# Designing a minibinder against LIM domain only protein 3

A protein surface that mixes oily side chains, charges and exposed backbone poses a chemical problem: a binder must cover the nonpolar parts while compensating the polar groups for the water they lose. This site on LIM domain only protein 3 spreads such a mixture over helices, strands and loops.

Target sequence: MLSVQPDTKPKGCAGCNRKIKDRYLLKALDKYWHEDCLKCACCDCRLGEVGSTLYTKANLILCRRDYLRLFGVTGNCAACSKLIPAFEMVMRAKDNVYHLDCFACQLCNQRFCVGDKFFLKNNMILCQTDYEEGVMKDGFTPQVR

Starting minibinder, 63 residues: MRILIYYERKEFKYNGKTYYRETYQYVEIEDGKPKFIIEKNILYDENGNIIAEKEFIIYIIKQ

This is the structural model for those sequences.
């Protein structure tokens, strides 16, 4: 995200529409930004820092907190069908969310250790063994929060 | 039964447009006992159209 400005023509800031004259700039969303201009629309927190995640929805750039409060999936765990409270840490796979404790292979019920791979087939979470046992499908890399 | 315990309305501007956000928090009472605190957020555009409306449990009251 943070970059040194190239020797070419100065880049325009997508936030303020002025040329970026600083030595460093942010590169995000296929655009360039002043360090102070890439920020949450609701709370103005800066989004260019290491470890920060930005979200886009309804033409707004949002921090994780405001995104979840306005647009977050307040849905049921895809494994146990019970409601997941907001701000609870979740596992996500494709369009599904799961309690951390419910994120397990749906065929053998083995939970995943740190570093384990999981796979989606027919909207089911599978461990590597059960996935490899006769089915090859397009895989998804899971989004770990 | 719900009891309103918090209300807030904020205005912000983004990319030349004005937005309004309302936040409500309720205590959910069941069988005469408080069970949950629920938060509802509503986002409006400058014409009053609802862009987002979400409700969720923010706290589970333990017995």
């Amino acid at each position: 995200m943070l970059s040194v400005q190239p020797d070419t023509k100065p880049k325009g800031c997508a936030g303020c529409n002025r040329k970026i004259k600083d030595r460093y700039l942010l590169k995000a969303l296929d655009k360039y930004w002043h360090e102070d201009c890439l920020k949450c629309a609701c709370c103005d927190c800066r989004l260019g820092e290491v470890g920060s995640t930005l979200y886009t929805k309804a033409n707004l750039i949002l921090c994780r907190r405001d995104y979840l409060r306005l647009f977050g999936v307040t849905g049921n765990c895809a494994a146990c069908s019970k409601l997941i409270p907001a701000f609870e840490m979740v596992m996500r796979a494709k369009d599904n969310v799961y309690h951390l404790d419910c994120f397990a292979c749906q065929l053998c019920n083995q939970r995943f250790c740190v570093g384990d791979k999981f796979f989606l087939k027919n909207n089911m979470i599978l461990c590597q063994t059960d996935y490899e046992e006769g089915v090859m499908k397009d895989g998804f890399t899971p989004q770990v929060r | 039964m719900r009891i309103l315990i918090y209300y807030e309305r904020k205005e912000f501007k983004y990319n030349g447009k004005t937005y309004y956000r309302e936040t409500y928090q309720y205590v959910e009472i069941e069988d005469g006992k408080p069970k949950f605190i629920i938060e509802k957020n509503i986002l409006y555009d400058e014409n009053g159209n609802i862009i987002a409306e979400k409700e969720f449990i923010i706290y589970i009251i333990k017995q």

Nothing here is measured in an experiment; all structures and binding effects are computed predictions. Each trial mutates the working design, the best binder so far.

## Trial 1

The mutations are K to N at position 54 and I to E at position 58, both in binder strand 4. K54 rests on target L70 and F71, and I58 on target F87. Should we expect the binder to improve?

Result: Yes, improvement is expected, and both mutations carry forward. N54 keeps the L70 contact and hydrogen-bonds to the target backbone at L68 and R69, while E58 has no steady partner. The binder shifts, losing the backbone bond from its I57 to target A86. The amide plausibly suits exposed backbone at the target helix's end, though neither mutation is tested alone.

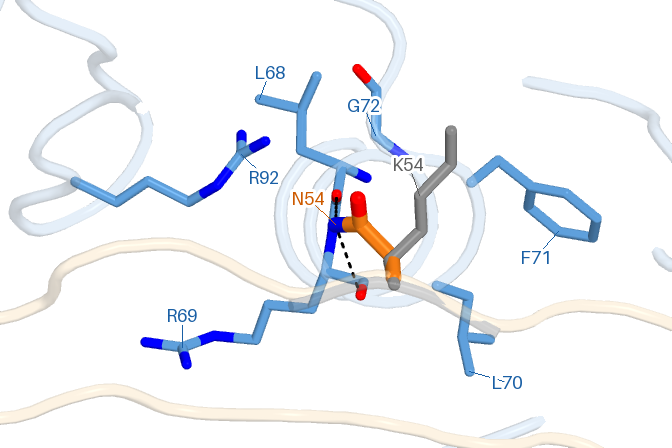
K to N at position 54, with the old side chain gray, the new one orange, and target residues including L68, R69 and L70 blue. These views use one predicted model apiece and draw its polar contacts as dashes; the text goes by what most predictions agree on, which may be fewer bonds.

## Trial 2

Binder L43, in strand 3, touches target L70; binder loop residue I61 has no steady contact. Do L to Y at position 43 and I to Y at position 61 make a better binder?

Result: No, a far worse one is predicted, with no reliable placement on the target. A ring at 43 may crowd the helix, but either mutation could be responsible.

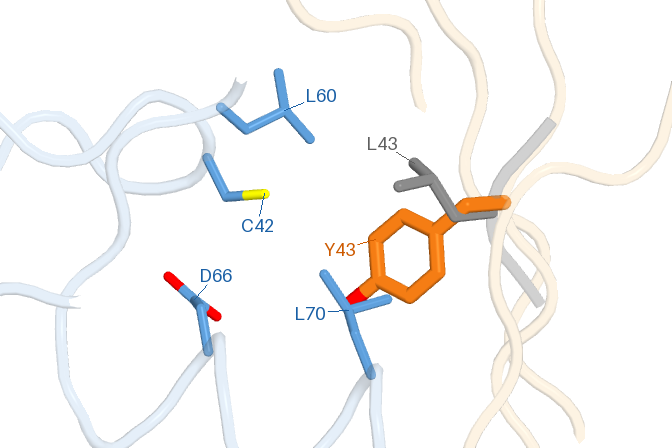
L to Y at position 43, with target C42, L60, D66 and L70.

## Trial 3

Binder Y14, in strand 1, lies against target A41, L60 and I61. What happens to binding with Y to F at position 14?

Result: Predicted binding is roughly unchanged, and Y stays. F14 keeps those contacts and adds target N59, suggesting that the ring matters more than the hydroxyl at this stage.

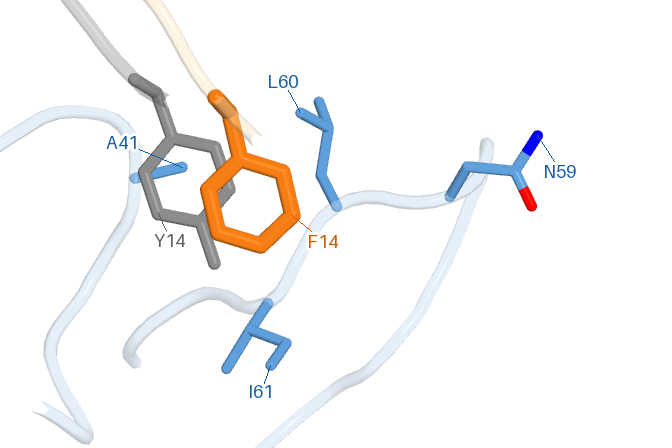
Y to F at position 14, with target A41, N59, L60 and I61.

## Trial 4

Binder Y59, in strand 4, makes no lasting target contact. What is the verdict on Y to M at position 59?

Result: Favorable: stronger binding is predicted, and M59 joins the working design. It touches target M91 and forms a backbone hydrogen bond with target V90. As the pose shifts, binder F12 reaches target L60, binder F36 meets target M89, and binder E55 bonds backbone to backbone with target F87; binder N54 loses its bond to target L68. Flexible methionine may let strand 4 settle alongside the target's strand.

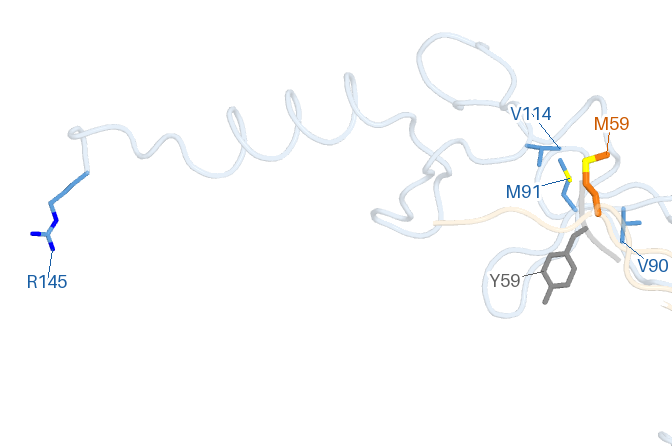
Y to M at position 59, with target V90 and M91.

## Trial 5

Binder I57 now touches target M89 and pairs with the backbone of V90, while binder E58 forms a salt bridge with target R92. Should we expect improvement from I to E at position 57 and E to I at position 58?

Result: No, expect a large decline. The binder moves, leaving E57 against target L83 and I58 without a partner, and the contacts gained by binder F12, F36 and E55 disappear. Putting charge at a nonpolar contact and removing a salt bridge could both hurt.

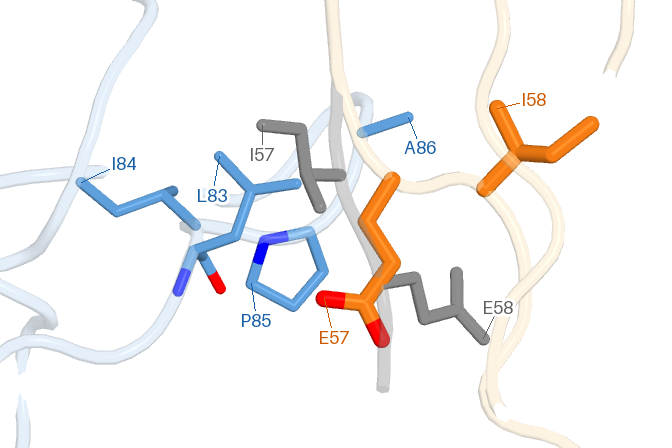
I to E at position 57 and E to I at position 58, with target L83 through A86.

## Trial 6

Binder F56, in strand 4, nestles among target R69, G72, V73, T74 and A86. Binder I61 now touches target M91, F103 and F118. Do F to L at position 56 and I to M at position 61 make a better binder?

Result: No, the prediction is far worse, and the binding position becomes uncertain. Both replacements are nonpolar, so shape probably matters at one or both sites.

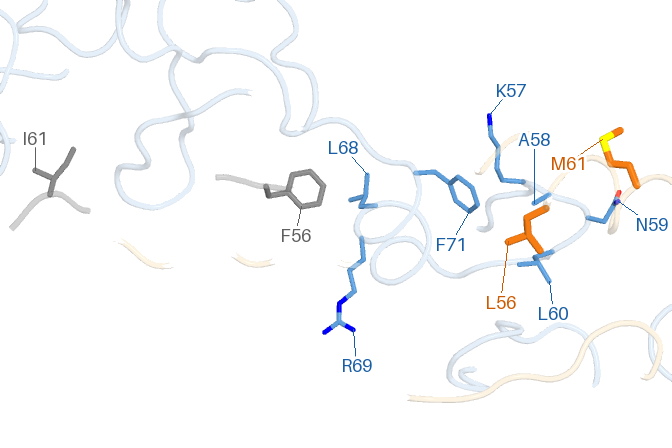
F to L at position 56 and I to M at position 61, with target residues including L68, R69 and F71.

## Trial 7

Binder I57 contacts target M89 and the backbone of V90. What happens with I to T at position 57?

Result: Predicted binding weakens. In a shifted pose, T57 touches target K82, and its backbone bonds to target L83 and H99. Binder E28 gains a salt bridge to K82, but the pairing with target F87 and V90 is gone. The larger, nonpolar isoleucine may hold the strand in register.

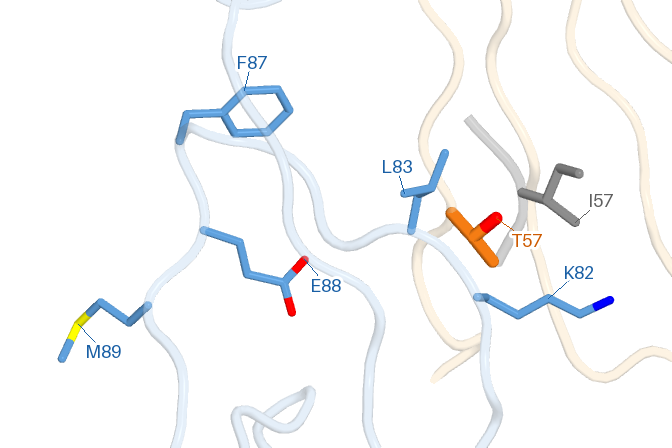
I to T at position 57, with target K82, L83 and M89.

## Trial 8

Binder F12, in strand 1, covers target A41, C42 and L60, and binder L43 meets target L70. What is the verdict on F to L at position 12 with L to F at position 43?

Result: Unfavorable: much weaker binding is predicted, without a dependable pose. A ring at 43 is again suspect, but its effect is not isolated.

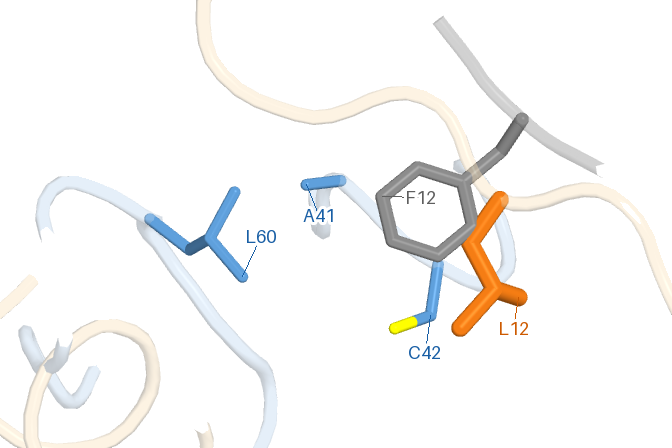
F to L at position 12, with target A41, C42 and L60.

## Trial 9

Binder Y14 lies on target A41, L60 and I61; binder E55, in strand 4, touches target F87 and pairs with its backbone. Should we expect improvement from Y to Q at position 14 and E to D at position 55?

Result: No, expect a steep decline, with no clear docking arrangement. Glutamine removes the aromatic surface, and aspartate generally suits strands poorly; either may contribute.

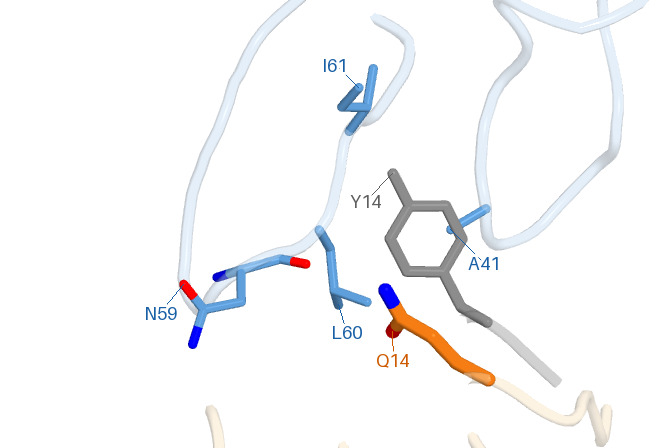
Y to Q at position 14, with target A41, N59, L60 and I61.

## Trial 10

Binder I42, in strand 3, grazes target L70, while binder F56 contacts target R69, G72 through T74, and A86. Do I to V at position 42 and F to M at position 56 make a better binder?

Result: No, a far worse one is predicted. V42 has no steady contact, and M56 retains only R69. Hydrogen bonds to target G72 and F87 also vanish. This suggests that the broad ring braces its neighbors, although the mutation at 42 may share the blame.

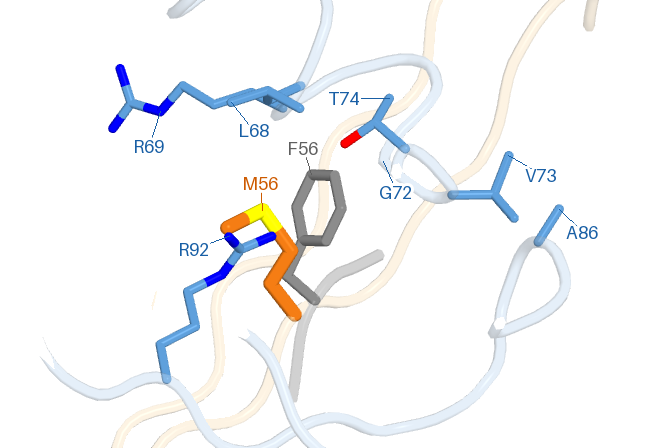
F to M at position 56, with target R69, G72, V73, T74 and A86.

## Trial 11

Binder E55 and I57 pair with the backbone of target F87 and V90, respectively, and I57 touches target M89. What happens with E to Q at position 55 and I to F at position 57?

Result: Modelled binding gets much weaker, and no trustworthy pose emerges. The ring may be too bulky for the paired strands, or the lost charge may matter.

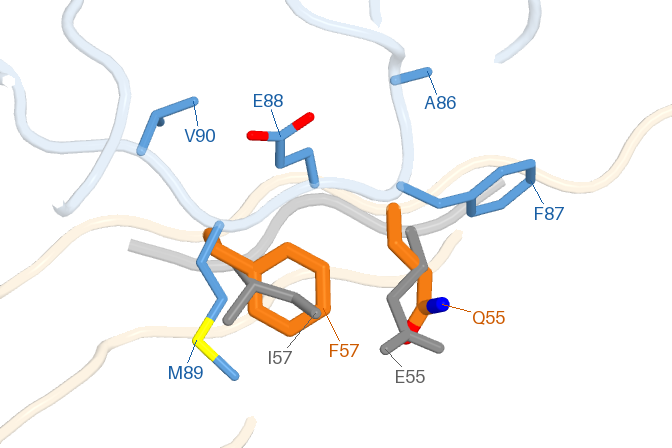
I to F at position 57 and E to Q at position 55, with target A86 through V90.

## Trial 12

Binder L43 leans on target L70, and binder I57 on target M89. What is the verdict on L to W at position 43 with I to V at position 57?

Result: Unfavorable: predicted binding falls sharply, and the binder cannot be placed reliably. Tryptophan may overfill one contact while valine underfills the other.

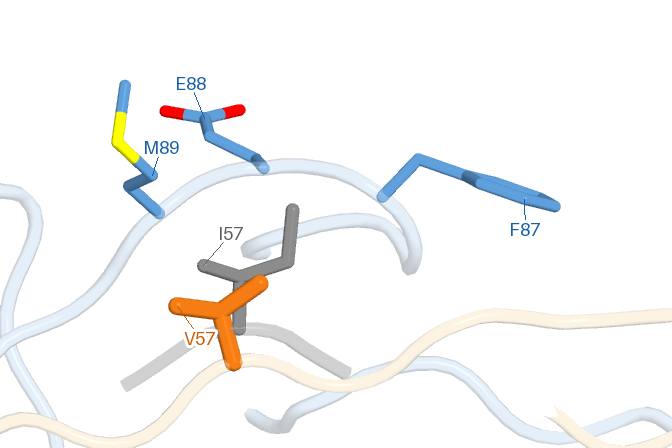
I to V at position 57, with target F87, E88 and M89.

## Trial 13

Binder N54 now hydrogen-bonds to the backbone of target R69 and G72 and touches L70. Does N to G at position 54 make a better binder?

Result: No, a far worse one is expected, with no settled pose. This lone mutation shows that the position matters, probably because glycine removes the bonding amide and may also loosen the strand.

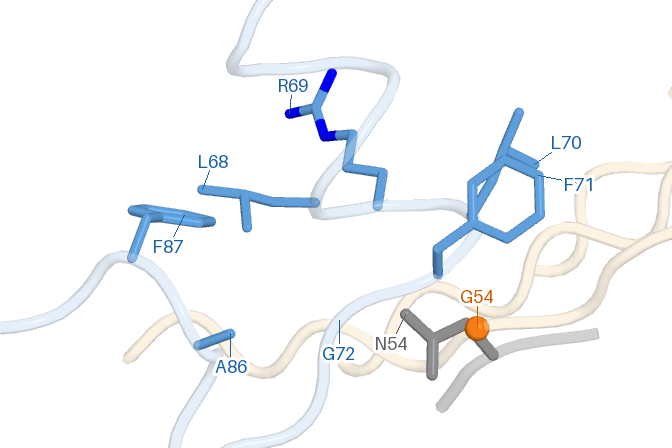
N to G at position 54, with target R69, L70 and G72.

## Trial 14

Binder F12 covers target A41, C42 and L60; binder Q25, in strand 2, has no steady contact. Should we expect improvement from F to N at position 12 and Q to L at position 25?

Result: Yes, improvement is expected, and both enter the working design. N12 hydrogen-bonds to the backbone of target C40 and A41 and touches A41, C42 and D44. Binder Y14 gains a bond to the backbone of target I61, and binder R21 and L43 add contacts with target R69 and C42, respectively. An amide seems suited to this loop's exposed backbone, though L25, still without a target partner, could help the fold.

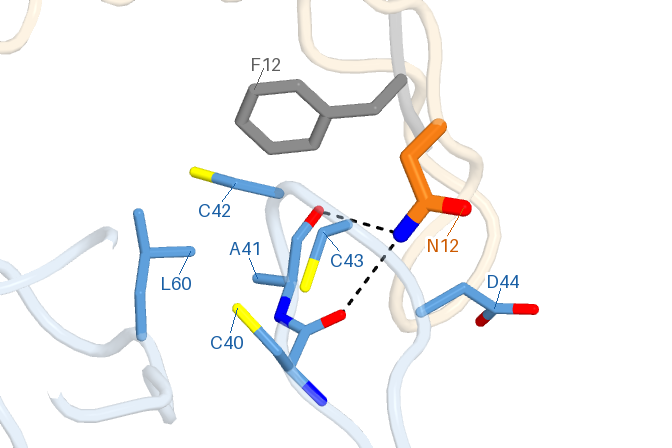
F to N at position 12, with target C40 through D44 and L60.

## Trial 15

Binder L43 touches target C42 and L70, and binder E58 forms a salt bridge with target R92. Do L to M at position 43 and E to K at position 58 make a better binder?

Result: No, the prediction is far worse, with the pose left in doubt. Lysine would put like charge beside R92, a plausible cause, but methionine may also contribute.

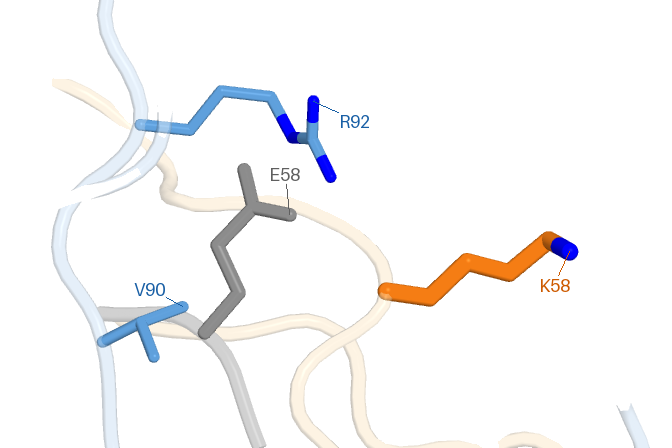
E to K at position 58, with target V90 and R92.

## Trial 16

Binder E39, in strand 3, only brushes target R69. What happens with E to L at position 39?

Result: Predicted binding gets much weaker, and no convincing complex forms. So slight a contact does not explain this. Perhaps the acid offsets the neighboring positive charges of binder R21 and target R69.

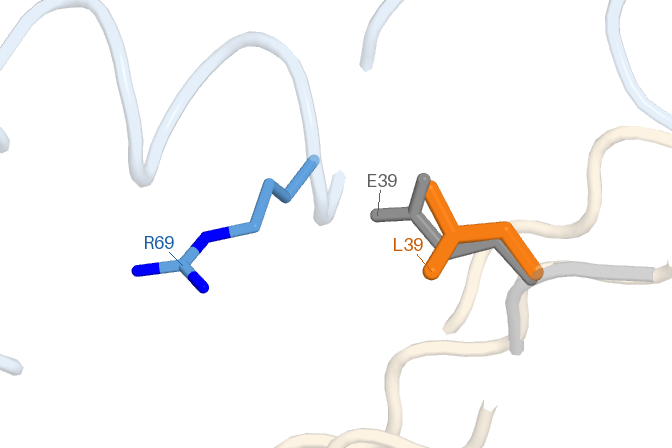
E to L at position 39, with target R69.

## Trial 17

Binder N54 bonds to the backbone of target R69 and G72; binder I57 lies against target F87 and M89 and pairs with V90. What is the verdict on N to I at position 54 with I to M at position 57?

Result: Unfavorable: far weaker binding is predicted, with no well-defined placement. Isoleucine cannot replace the amide's hydrogen bonds, and methionine may fit poorly at 57.

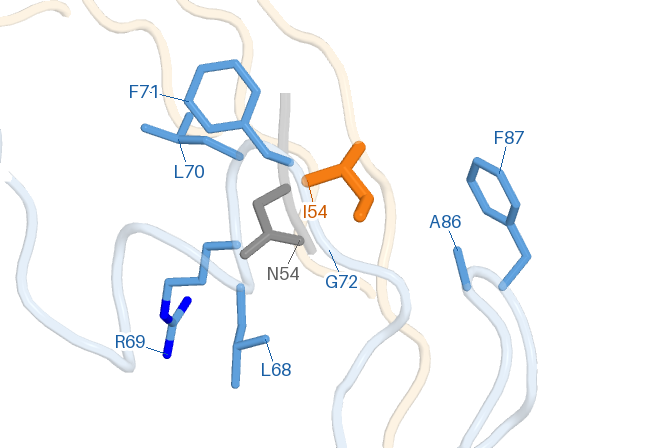
N to I at position 54, with target R69, L70 and G72.

## Trial 18

Binder L43 contacts target C42 and L70; binder M59 touches target M91 and pairs with V90. Should we expect improvement from L to I at position 43 and M to Y at position 59?

Result: No, expect a large decline and an unresolved pose. Restoring tyrosine probably undoes the gain of trial 4, and altered branching at 43 may add to the loss.

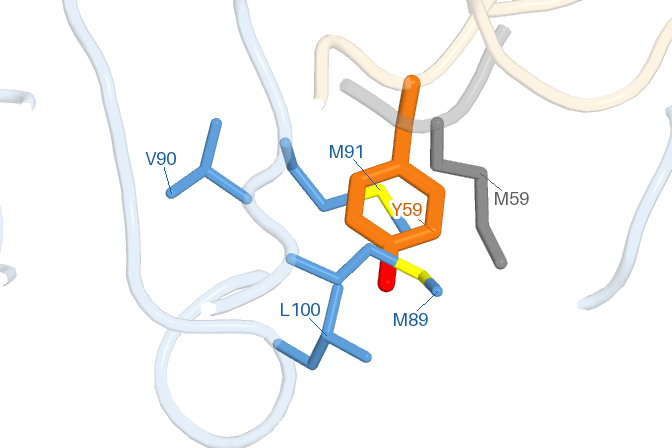
M to Y at position 59, with target M89, V90, M91 and L100.

## Trial 19

In binder strand 1, E8 skims target R69 and K10 rests on target C43. Do E to V at position 8 and K to E at position 10 make a better binder?

Result: No, a far worse one is predicted. Neither new residue holds a target contact. Binder N12 trades its bond to target C40 for one to D44, and a salt bridge from binder E39 to target R69 does not rescue the design. Added negative charge near the loop bearing D44 may disturb the fit.

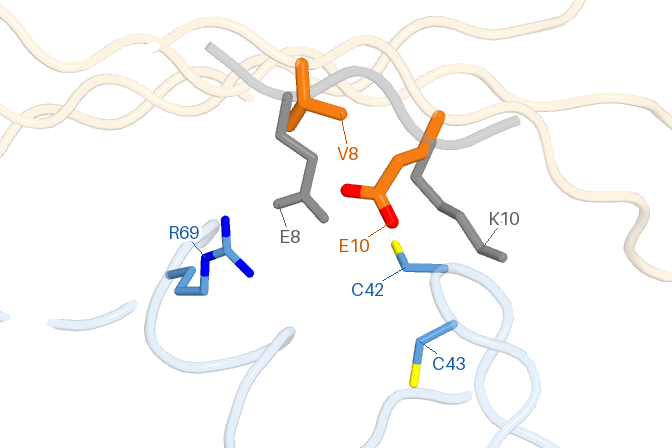
K to E at position 10 and E to V at position 8, with target C42, C43 and R69.

## The final design

The best design comes from trial 14 and is predicted to bind far better than the start, with a confidently modelled interface. It carries N12, L25, N54, E58 and M59.

Final sequence: MRILIYYERKENKYNGKTYYRETYLYVEIEDGKPKFIIEKNILYDENGNIIAENEFIEMIIKQ

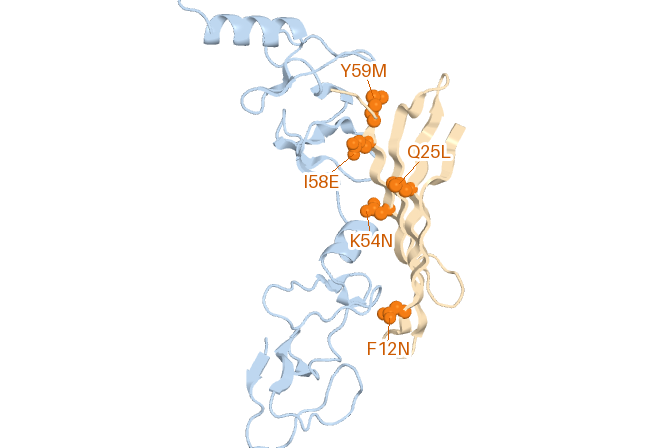
The final complex, with the target pale blue, the binder pale orange, and side chains that differ from the start as orange spheres.

## What this target wants

The predictions favor small amides facing exposed target backbone: binder N54 at target R69 and G72 and, less certainly, binder N12 at target C40 and A41.

They also favor a strand paired with target F87 and V90 and supported by well-fitted nonpolar side chains: aromatic F56, branched I57 and flexible M59, followed by the binder's loop residue I61. Elsewhere they favor a ring at binder position 14 and leucine at 43, although 43 is never mutated alone. Binder E58 and R21 supply charges complementary to target R92 and D66.

The clearest things to avoid are glycine at binder position 54, threonine at 57, tyrosine at 59 and leucine in place of E39. Paired mutations also caution against bulky rings at 43, losing the ring at 14 or 56, and reversing the charge at 10 or 58.